Scientist: What surface does this nanobody cover on its target, a pentapeptide repeat-containing protein from Actinomycetota?

Colleague: Mostly loops, with a little strand, mixing nonpolar patches with charged side chains. Everything said here about structure and binding comes from computed predictions rather than measurements.

Scientist: The target sequence is: MTTDVTGRRFAGEDWYARELVGERFVDCELVDVDLTEATITDCAFEGTRFRNVRLNAARLERTRLTGCTFEGSSFFDATLVGCKLTGSELVGCTLLPLTVEGGDWSYVSLRQADLRRLELTEVNLEEADLTEADLTGAAIHSCRMARAVLRGVVMRGASLVGSDLAGIQLAEVDLRGVTIDLAQAALVAESLGATVV

The starting nanobody is: EVQLVESGGGLVQAGGSLRLSCAASGSITDSNKMRWYRQAPGKQRELVASIVGRDNTGYVDSVKGRFTISRDNAENTLYLQMNSLKPEDTAVYYCWDQDLSGGGKEYWGQGTQVTVSS

Folding the sequences together gives this model.
């Protein structure tokens, strides 16, 4: 049963190990809420602000976090399975380590995020904004990344194998030490003005 | 079933170092997520450090820069190097393991006491 909560503010609440199932939060605000070890299943958070929220070791499954803003919040050792983060913005968040199994992160903003050694496989990152993010040693494999923004990104030691890089301004990206596949190498050459046959 | 046995705890003066080990009875591979937790008297168990995959590591703010989690898959052992220890680090430290490829069953160690004197 879906329970809708609209326009509500939760401040300083202790939701440690809380189990949220089938709940929907629209245009809400969570400030200083502790969701450490929480289990969040089949929930939706739409247009909701999370400020200084702790999701340490939380498990989110089939949960939508669309158009949300996370400020100074922690996903330390969280697990995200089949989650939709479309259009959300994460600012000053702790995102490592993070376990991710699938999901839709299209249009997500991760500007200046510390994503070192993050492993993403088969995640939708189309139009994601990774401006100035640190992806050192990250493995981003078989992801949809068309038209993602990689300006100023640091990727030494990263691997992008199998990911769709169409429409990315690859000539502006420092690819030294980055592992790519042959189809991606063709896109890099084209971005530099070559014609690939 | 996996058994986890912690060792390396003890009494140490503030500013000192300890290295905790957690020996696993089964194979540890890069598909394992492993953690150190701690529990001080009268407090909830808290996550201290995690390692996911080969070397995707993280720490709670209170131990960043002082603690280092690592693992040796060939020896089936998880480690926690604890430097610059403080009295507030006093707790029972627990090893935790989850094999992400096999249904996600979790295993806990019995714990090892760390006591940091002023």
């Amino acid at each position: 049963m879906t329970t809708d909560v609209t326009g509500r503010r939760f401040a300083g609440e202790d939701w440690y190990a809380r189990e949220l199932v089938g709940e929907r939060f629209v245009d809400c605000e969570l400030v200083d809420v502790d969701l450490t070890e929480a289990t969040i299943t089949d929930c939706a958070f739409e247009g909701t602000r999370f400020r200084n929220v702790r999701l340490n070791a939380a498990r989110l499954e089939r949960t939508r976090l669309t158009g949300c803003t996370f400020e100074g919040s922690s996903f330390f050792d969280a697990t995200l399975v089949g989650c939709k983060l479309t259009g959300s913005e994460l600012v000053g968040c702790t995102l490592l380590p993070l376990t991710v199994e699938g999901g839709d992160w299209s249009y997500v903003s991760l500007r200046q995020a510390d994503l070192r050694r993050l492993e993403l496989t088969e995640v939708n990152l189309e139009e994601a904004d990774l401006t100035e993010a640190d992806l050192t040693g990250a493995a981003i494999h078989s992801c949809r990344m068309a038209r993602a923004v990689l300006r100023g990104v640091v990727m030494r030691g990263a691997s992008l194998v199998g990911s769709d890089l169409a429409g990315i301004q690859l000539a502006e990206v420092d690819l030294r030490g980055v592992t790519i596949d042959l189809a991606q190498a063709a896109l890099v050459a084209e971005s530099l003005g070559a014609t690939v046959v | 079933e996996v058994q986890l046995v912690e060792s390396g705890g003890g009494l140490v003066q503030a500013g000192g170092s300890l290295r905790l080990s957690c020996a696993a009875s089964g194979s540890i591979t890069d598909s394992n997520k492993m953690r150190w937790y701690r529990q001080a008297p009268g407090k909830q168990r808290e996550l201290v450090a995690s390692i996911v995959g080969r070397d995707n590591t993280g720490y709670v703010d209170s131990v960043k820069g002082r603690f280092t989690i690592s693992r040796d898959n060939a020896e089936n052992t998880l480690y926690l190097q604890m430097n610059s220890l403080k009295p507030e680090d006093t707790a029972v430290y627990y090893c935790w393991d989850q094999d992400l490829s096999g249904g996600g069953k979790e295993y806990w160690g019995q714990g090892t006491q760390v006591t940091v004197s002023s």

Numbering each chain sequentially, without an antibody scheme, what touches what?

Colleague: The binder's CDR1 residues K33 and R35 form salt bridges with target D77. Its CDR2 lies against target D77, P97 and R117, and its framework reaches target Y16, E37 and F76. Each step is compared with the reference, the best design so far.

Scientist: Do the binder replacements V52F and R54D compromise predicted binding relative to the starting design?

Colleague: Yes, they compromise it. In CDR2, V52 rests on target P97, while R54 grazes target E119. The variant has no reliable pose. Phenylalanine may crowd the proline, or aspartate may repel the glutamate, but the two effects can't be separated.

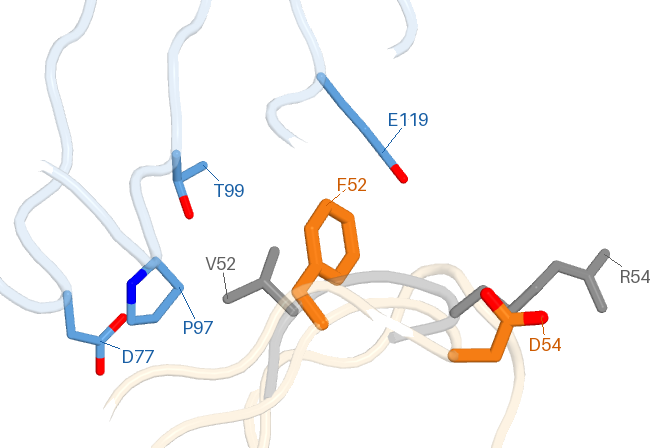
V52F and R54D overlaid on the earlier pose near target D77, P97, T99 and E119, with old side chains gray, new ones orange and target residues blue. The close-ups each come from a single predicted structure, whose polar contacts are dashed; the text counts only contacts that most of the models share.

Scientist: Do S50D in CDR2 and L100K in CDR3 render the binder less effective?

Colleague: Yes, less effective in the prediction, and its placement becomes uncertain. Binder S50 hydrogen-bonds to target D77 and sits against P97, whereas binder L100 only brushes target T99. Aspartate at 50 would put two negative charges together, a plausible cause that this pair alone can't establish.

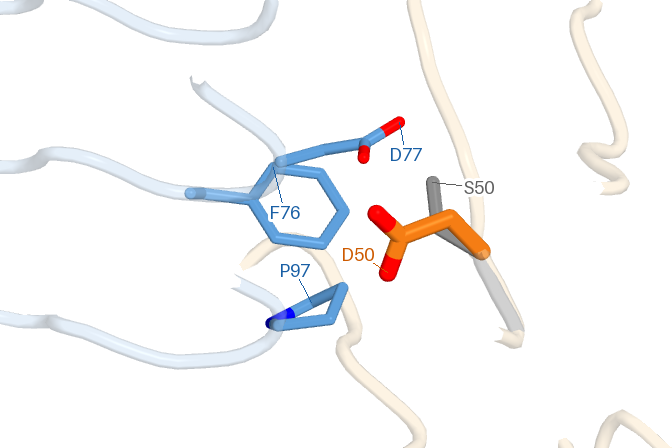
S50D overlaid on the earlier pose, with target F76, D77 and P97.

Scientist: Can you tell me whether G58V improves or worsens binding?

Colleague: It is predicted to worsen it. This CDR2 glycine lightly touches target F76, L96 and P97, and with valine no convincing complex forms. A branched side chain may not fit, even among nonpolar neighbors.

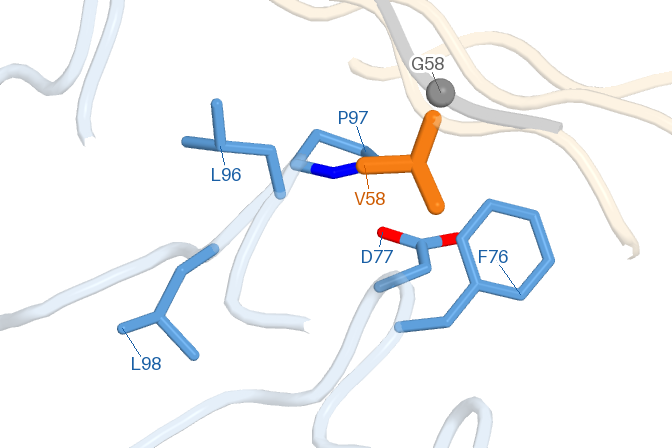
G58V overlaid on the earlier pose, with target F76, D77, L96, P97 and L98.

Scientist: Does G58S compromise binding relative to the reference?

Colleague: Yes, the model says it does, again without a dependable pose. Since even serine fares poorly beside target F76, L96 and P97, I infer that the binder needs glycine's lack of bulk or its backbone freedom here.

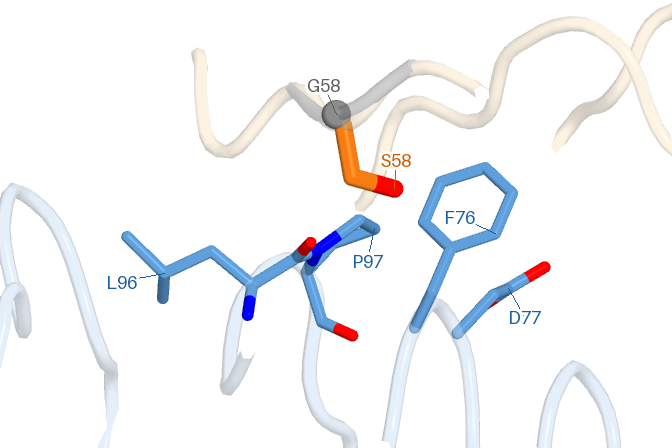
G58S overlaid on the earlier pose, with target F76, D77, L96 and P97.

Scientist: Does G58S combined with Y59K make the binder less effective?

Colleague: Yes, less effective as modelled. Binder Y59, also in CDR2, skims target F76, and the variant's position is unresolved. G58S is already unfavorable alone, so we learn only that lysine at 59 doesn't rescue it.

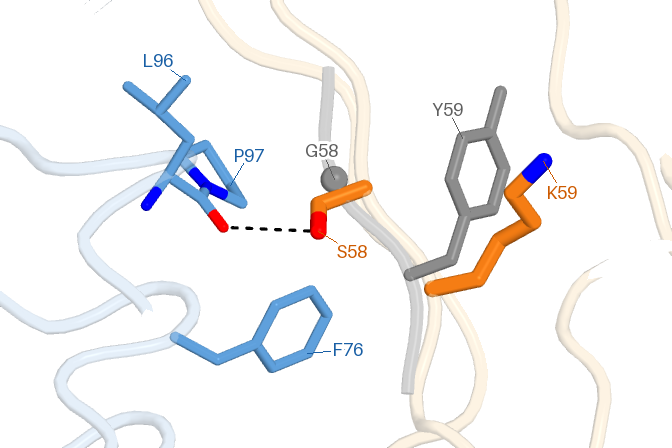
G58S and Y59K, with target F76, L96 and P97.

Scientist: Does K33R improve or worsen binding?

Colleague: It worsens predicted binding. Binder K33 pairs with target D77 and hydrogen-bonds to T79 and T99. Arginine keeps the charge but yields no trustworthy pose, suggesting that its longer reach and broad tip fit badly.

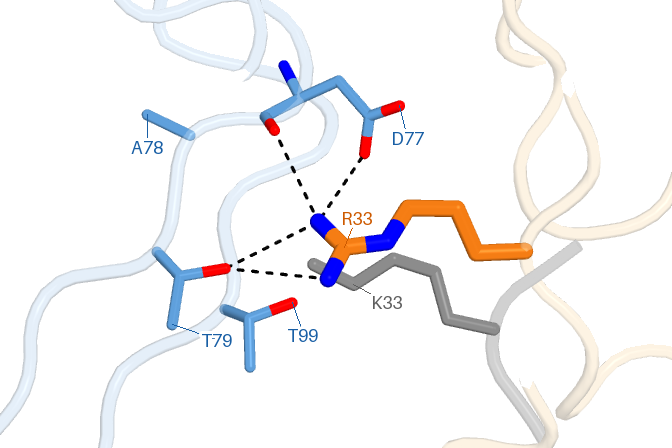
K33R, with target D77, A78, T79 and T99.

Scientist: Does N56S, in the binder's CDR2, compromise binding?

Colleague: No, it's a predicted improvement, and it becomes the reference. The asparagine lies against target P97 and R117, while serine keeps only the R117 contact. Losing a contact doesn't explain the gain, though a smaller residue might let the loop settle more comfortably.

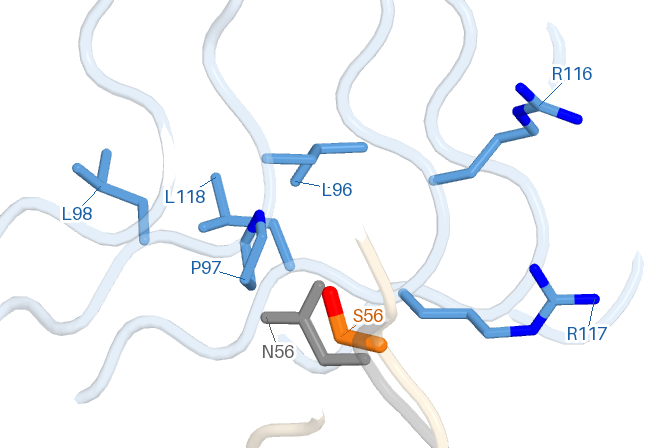
Binder N56S, with target L96, P97, L98, R116, R117 and L118.

Scientist: Do S50N and L100F leave this reference less effective at binding?

Colleague: Yes, far less effective by prediction, with no credible placement. Asparagine can hydrogen-bond, but may be too large for serine's spot against target D77 and P97. Phenylalanine simultaneously alters the faint contact with target T99, so the cause is uncertain.

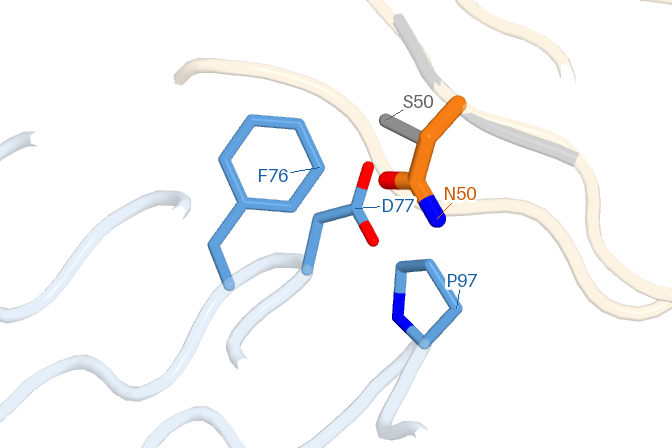
S50N overlaid on the earlier pose, with target F76, D77 and P97.

Scientist: Can you tell me whether R35Y helps or hurts binding?

Colleague: It is expected to hurt it greatly. Binder R35 holds target D77 through both a salt bridge and a hydrogen bond to its backbone. Tyrosine can't supply the charge, which may be why no firm pose remains.

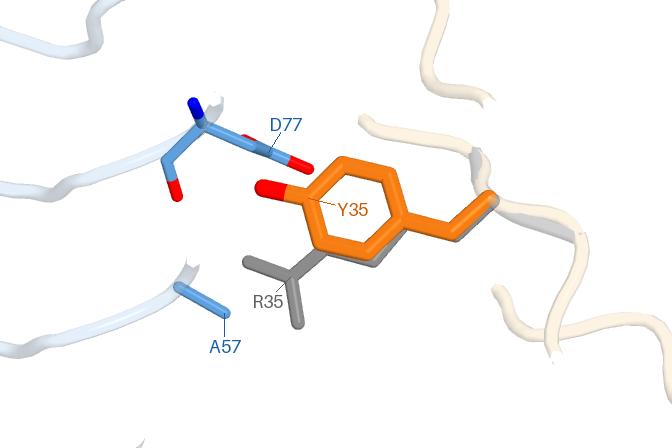
R35Y overlaid on the earlier pose, with target A57 and D77.

Scientist: Does L100K on its own compromise binding?

Colleague: No, its predicted binding roughly matches the reference, so L100 stays. Lysine, like leucine, just brushes target T99. That points toward S50D as the trouble in the earlier pair, although the reference has since changed.

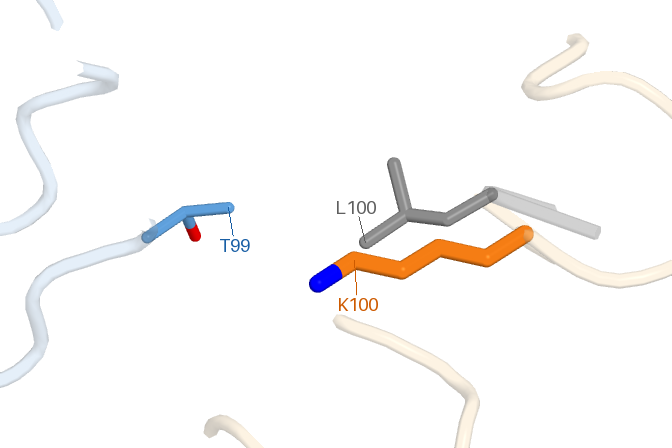
L100K, with target T99.

Scientist: Does R35L render the binder less effective?

Colleague: Yes, much less effective in the model, which can't place it reliably. Leucine offers neither arginine's charge nor its hydrogen-bond donors to target D77. As with tyrosine, the aspartate probably loses an essential partner.

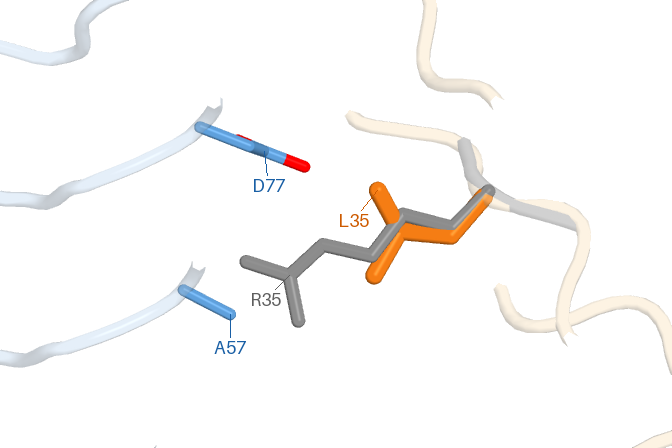
R35L overlaid on the earlier pose, with target A57 and D77.

Scientist: Do K33Y and S56M together improve or worsen binding?

Colleague: They sharply worsen predicted binding, and the pose is in doubt. Tyrosine removes the charge facing target D77 and adds a large ring, while methionine lengthens the side chain against target R117. Either could cause crowding.

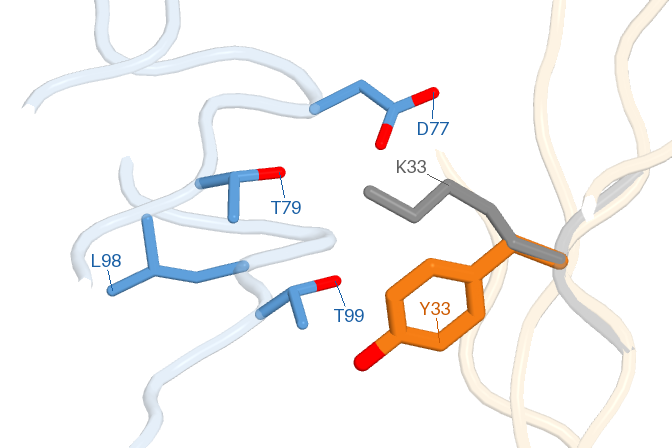
K33Y overlaid on the earlier pose, with target D77, T79, L98 and T99.

Scientist: Does K33Y paired with V52K compromise binding?

Colleague: Yes, severely, according to the prediction, and no clear pose emerges. Besides disturbing the bonds to target D77, T79 and T99, it replaces the nonpolar valine on target P97 with a long, charged residue. Tyrosine appears in both pairs, which makes it suspect without isolating it.

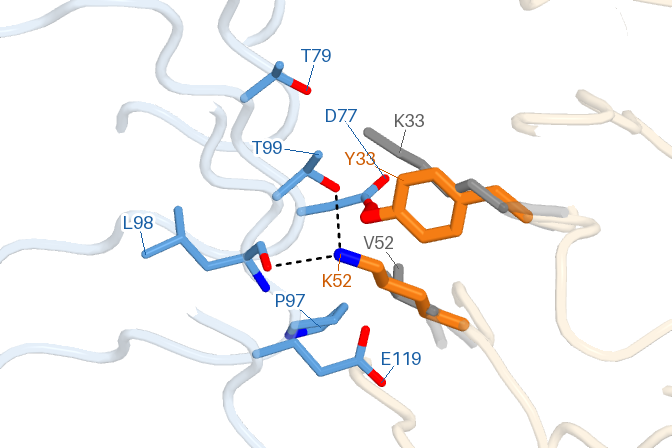
K33Y and V52K, with target D77, T79, P97, L98, T99 and E119.

Scientist: Does L100W make the binder less effective?

Colleague: No, it is predicted to be about equally effective, and it isn't kept. Tryptophan lies against target T79 and T99, where leucine hardly reaches T99. The extra contact brings no evident benefit, so this CDR3 position seems tolerant and peripheral.

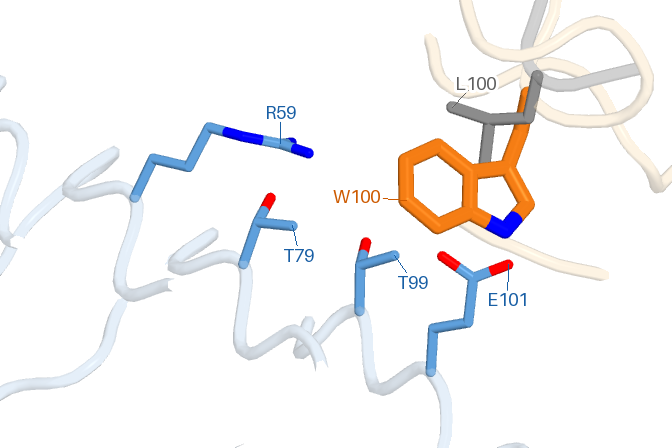
L100W, with target R59, T79, T99 and E101.

Scientist: Can you tell me whether R35K with V52W improves or worsens binding?

Colleague: The pair makes computed binding far worse, leaving no reliable complex. Lysine stays positive but may not reproduce arginine's hold on both the side chain and backbone of target D77. Tryptophan may also overfill valine's place on target P97. Neither can be singled out.

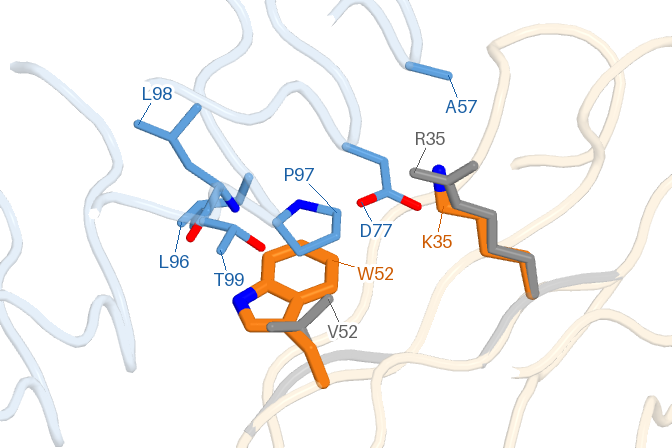
V52W and R35K overlaid on the earlier pose, with target A57, D77, L96, P97, L98 and T99.

Scientist: Does K33H compromise binding relative to the reference?

Colleague: No, it's an improvement in the prediction, and the new reference carries it alongside N56S. Histidine gives up the salt bridge to target D77 and the hydrogen bonds to T79 and T99. Instead it hydrogen-bonds to D77 and rests against it, while binder S50 gains contact with target F76. A compact donor may allow closer seating, which would also fit the results with the larger arginine and tyrosine.

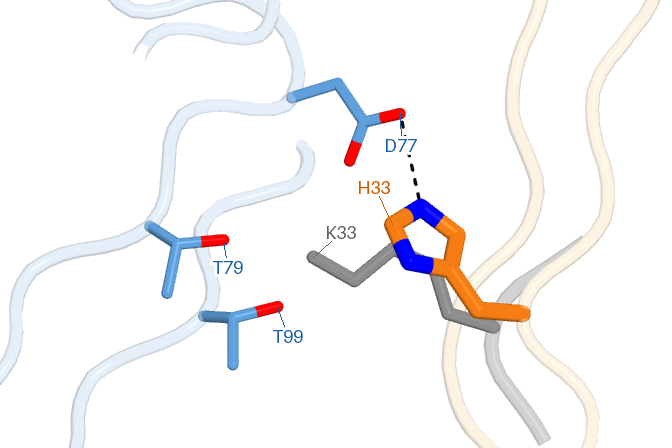
K33H, with target D77, T79 and T99.

Scientist: Does T57L render the binder less effective?

Colleague: No, about equally effective as modelled, so the reference is unchanged. Threonine and leucine at this CDR2 position both only graze target L96 and P97, so the added nonpolar surface seems to go unused.

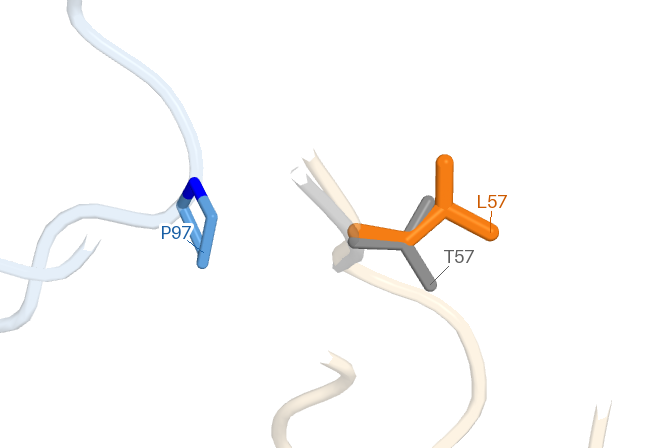
T57L, with target P97.

Scientist: Do D55G and T57L together improve or worsen binding?

Colleague: They improve predicted binding, and both are kept. Binder D55 leans on target R117 and forms a salt bridge with it, whereas glycine hydrogen-bonds to R117 through the backbone. L57 still only skims target L96 and P97. Because T57L alone is neutral, D55G probably supplies the gain, perhaps by letting CDR2 bend into a better fit.

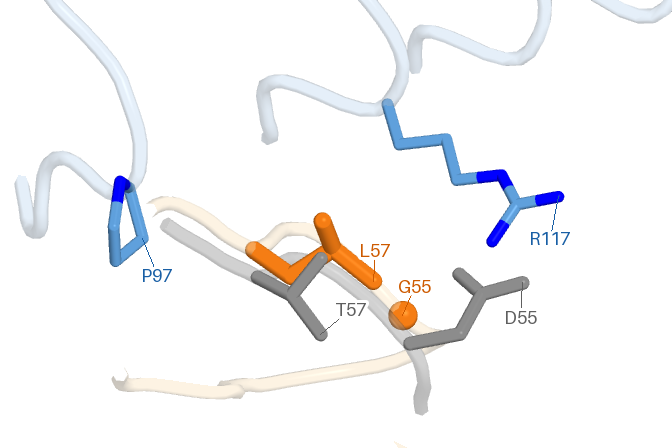
D55G and T57L, with target P97 and R117.

Scientist: Which design comes out best overall?

Colleague: The one carrying K33H, D55G, N56S and T57L. Its predicted binding is far better than the starting design's, and its interface is modelled with confidence.

Its sequence is: EVQLVESGGGLVQAGGSLRLSCAASGSITDSNHMRWYRQAPGKQRELVASIVGRGSLGYVDSVKGRFTISRDNAENTLYLQMNSLKPEDTAVYYCWDQDLSGGGKEYWGQGTQVTVSS

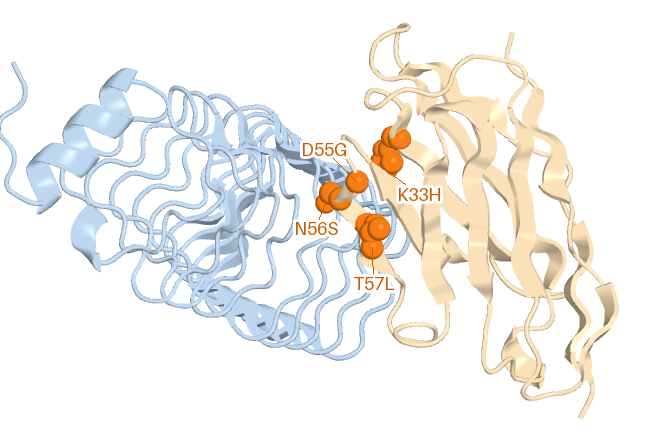
The final complex, with the target pale blue, the binder pale orange and side chains that differ from the start as orange spheres.

Scientist: So what does this target want from a binder?

Colleague: The predictions favor surrounding target D77 with well-fitted partners: arginine at binder position 35 for the salt bridge, and compact hydrogen bonders at 33 and 50, namely histidine and serine. Target F76 and P97 suit modest nonpolar side chains, L47 and V52 respectively, with glycine nearby at binder position 58.

Near target R117, they favor small residues, G55 and S56. Backbone hydrogen bonds link binder G55 to target R117 and binder R54 to target E119. From the framework, Q44 rests on target Y16 and K64 hydrogen-bonds to target T94. Binder positions 57 and 100 tolerate the replacements tried.

The predictions argue against replacing the binder's R35, giving position 58 a side chain, or putting arginine at 33. Less certainly, since these come only in pairs, they disfavor tyrosine at 33, acid or extra bulk at 50, and large residues at 52 and 56. On this surface, a close fit appears to matter more than adding contacts or keeping every salt bridge.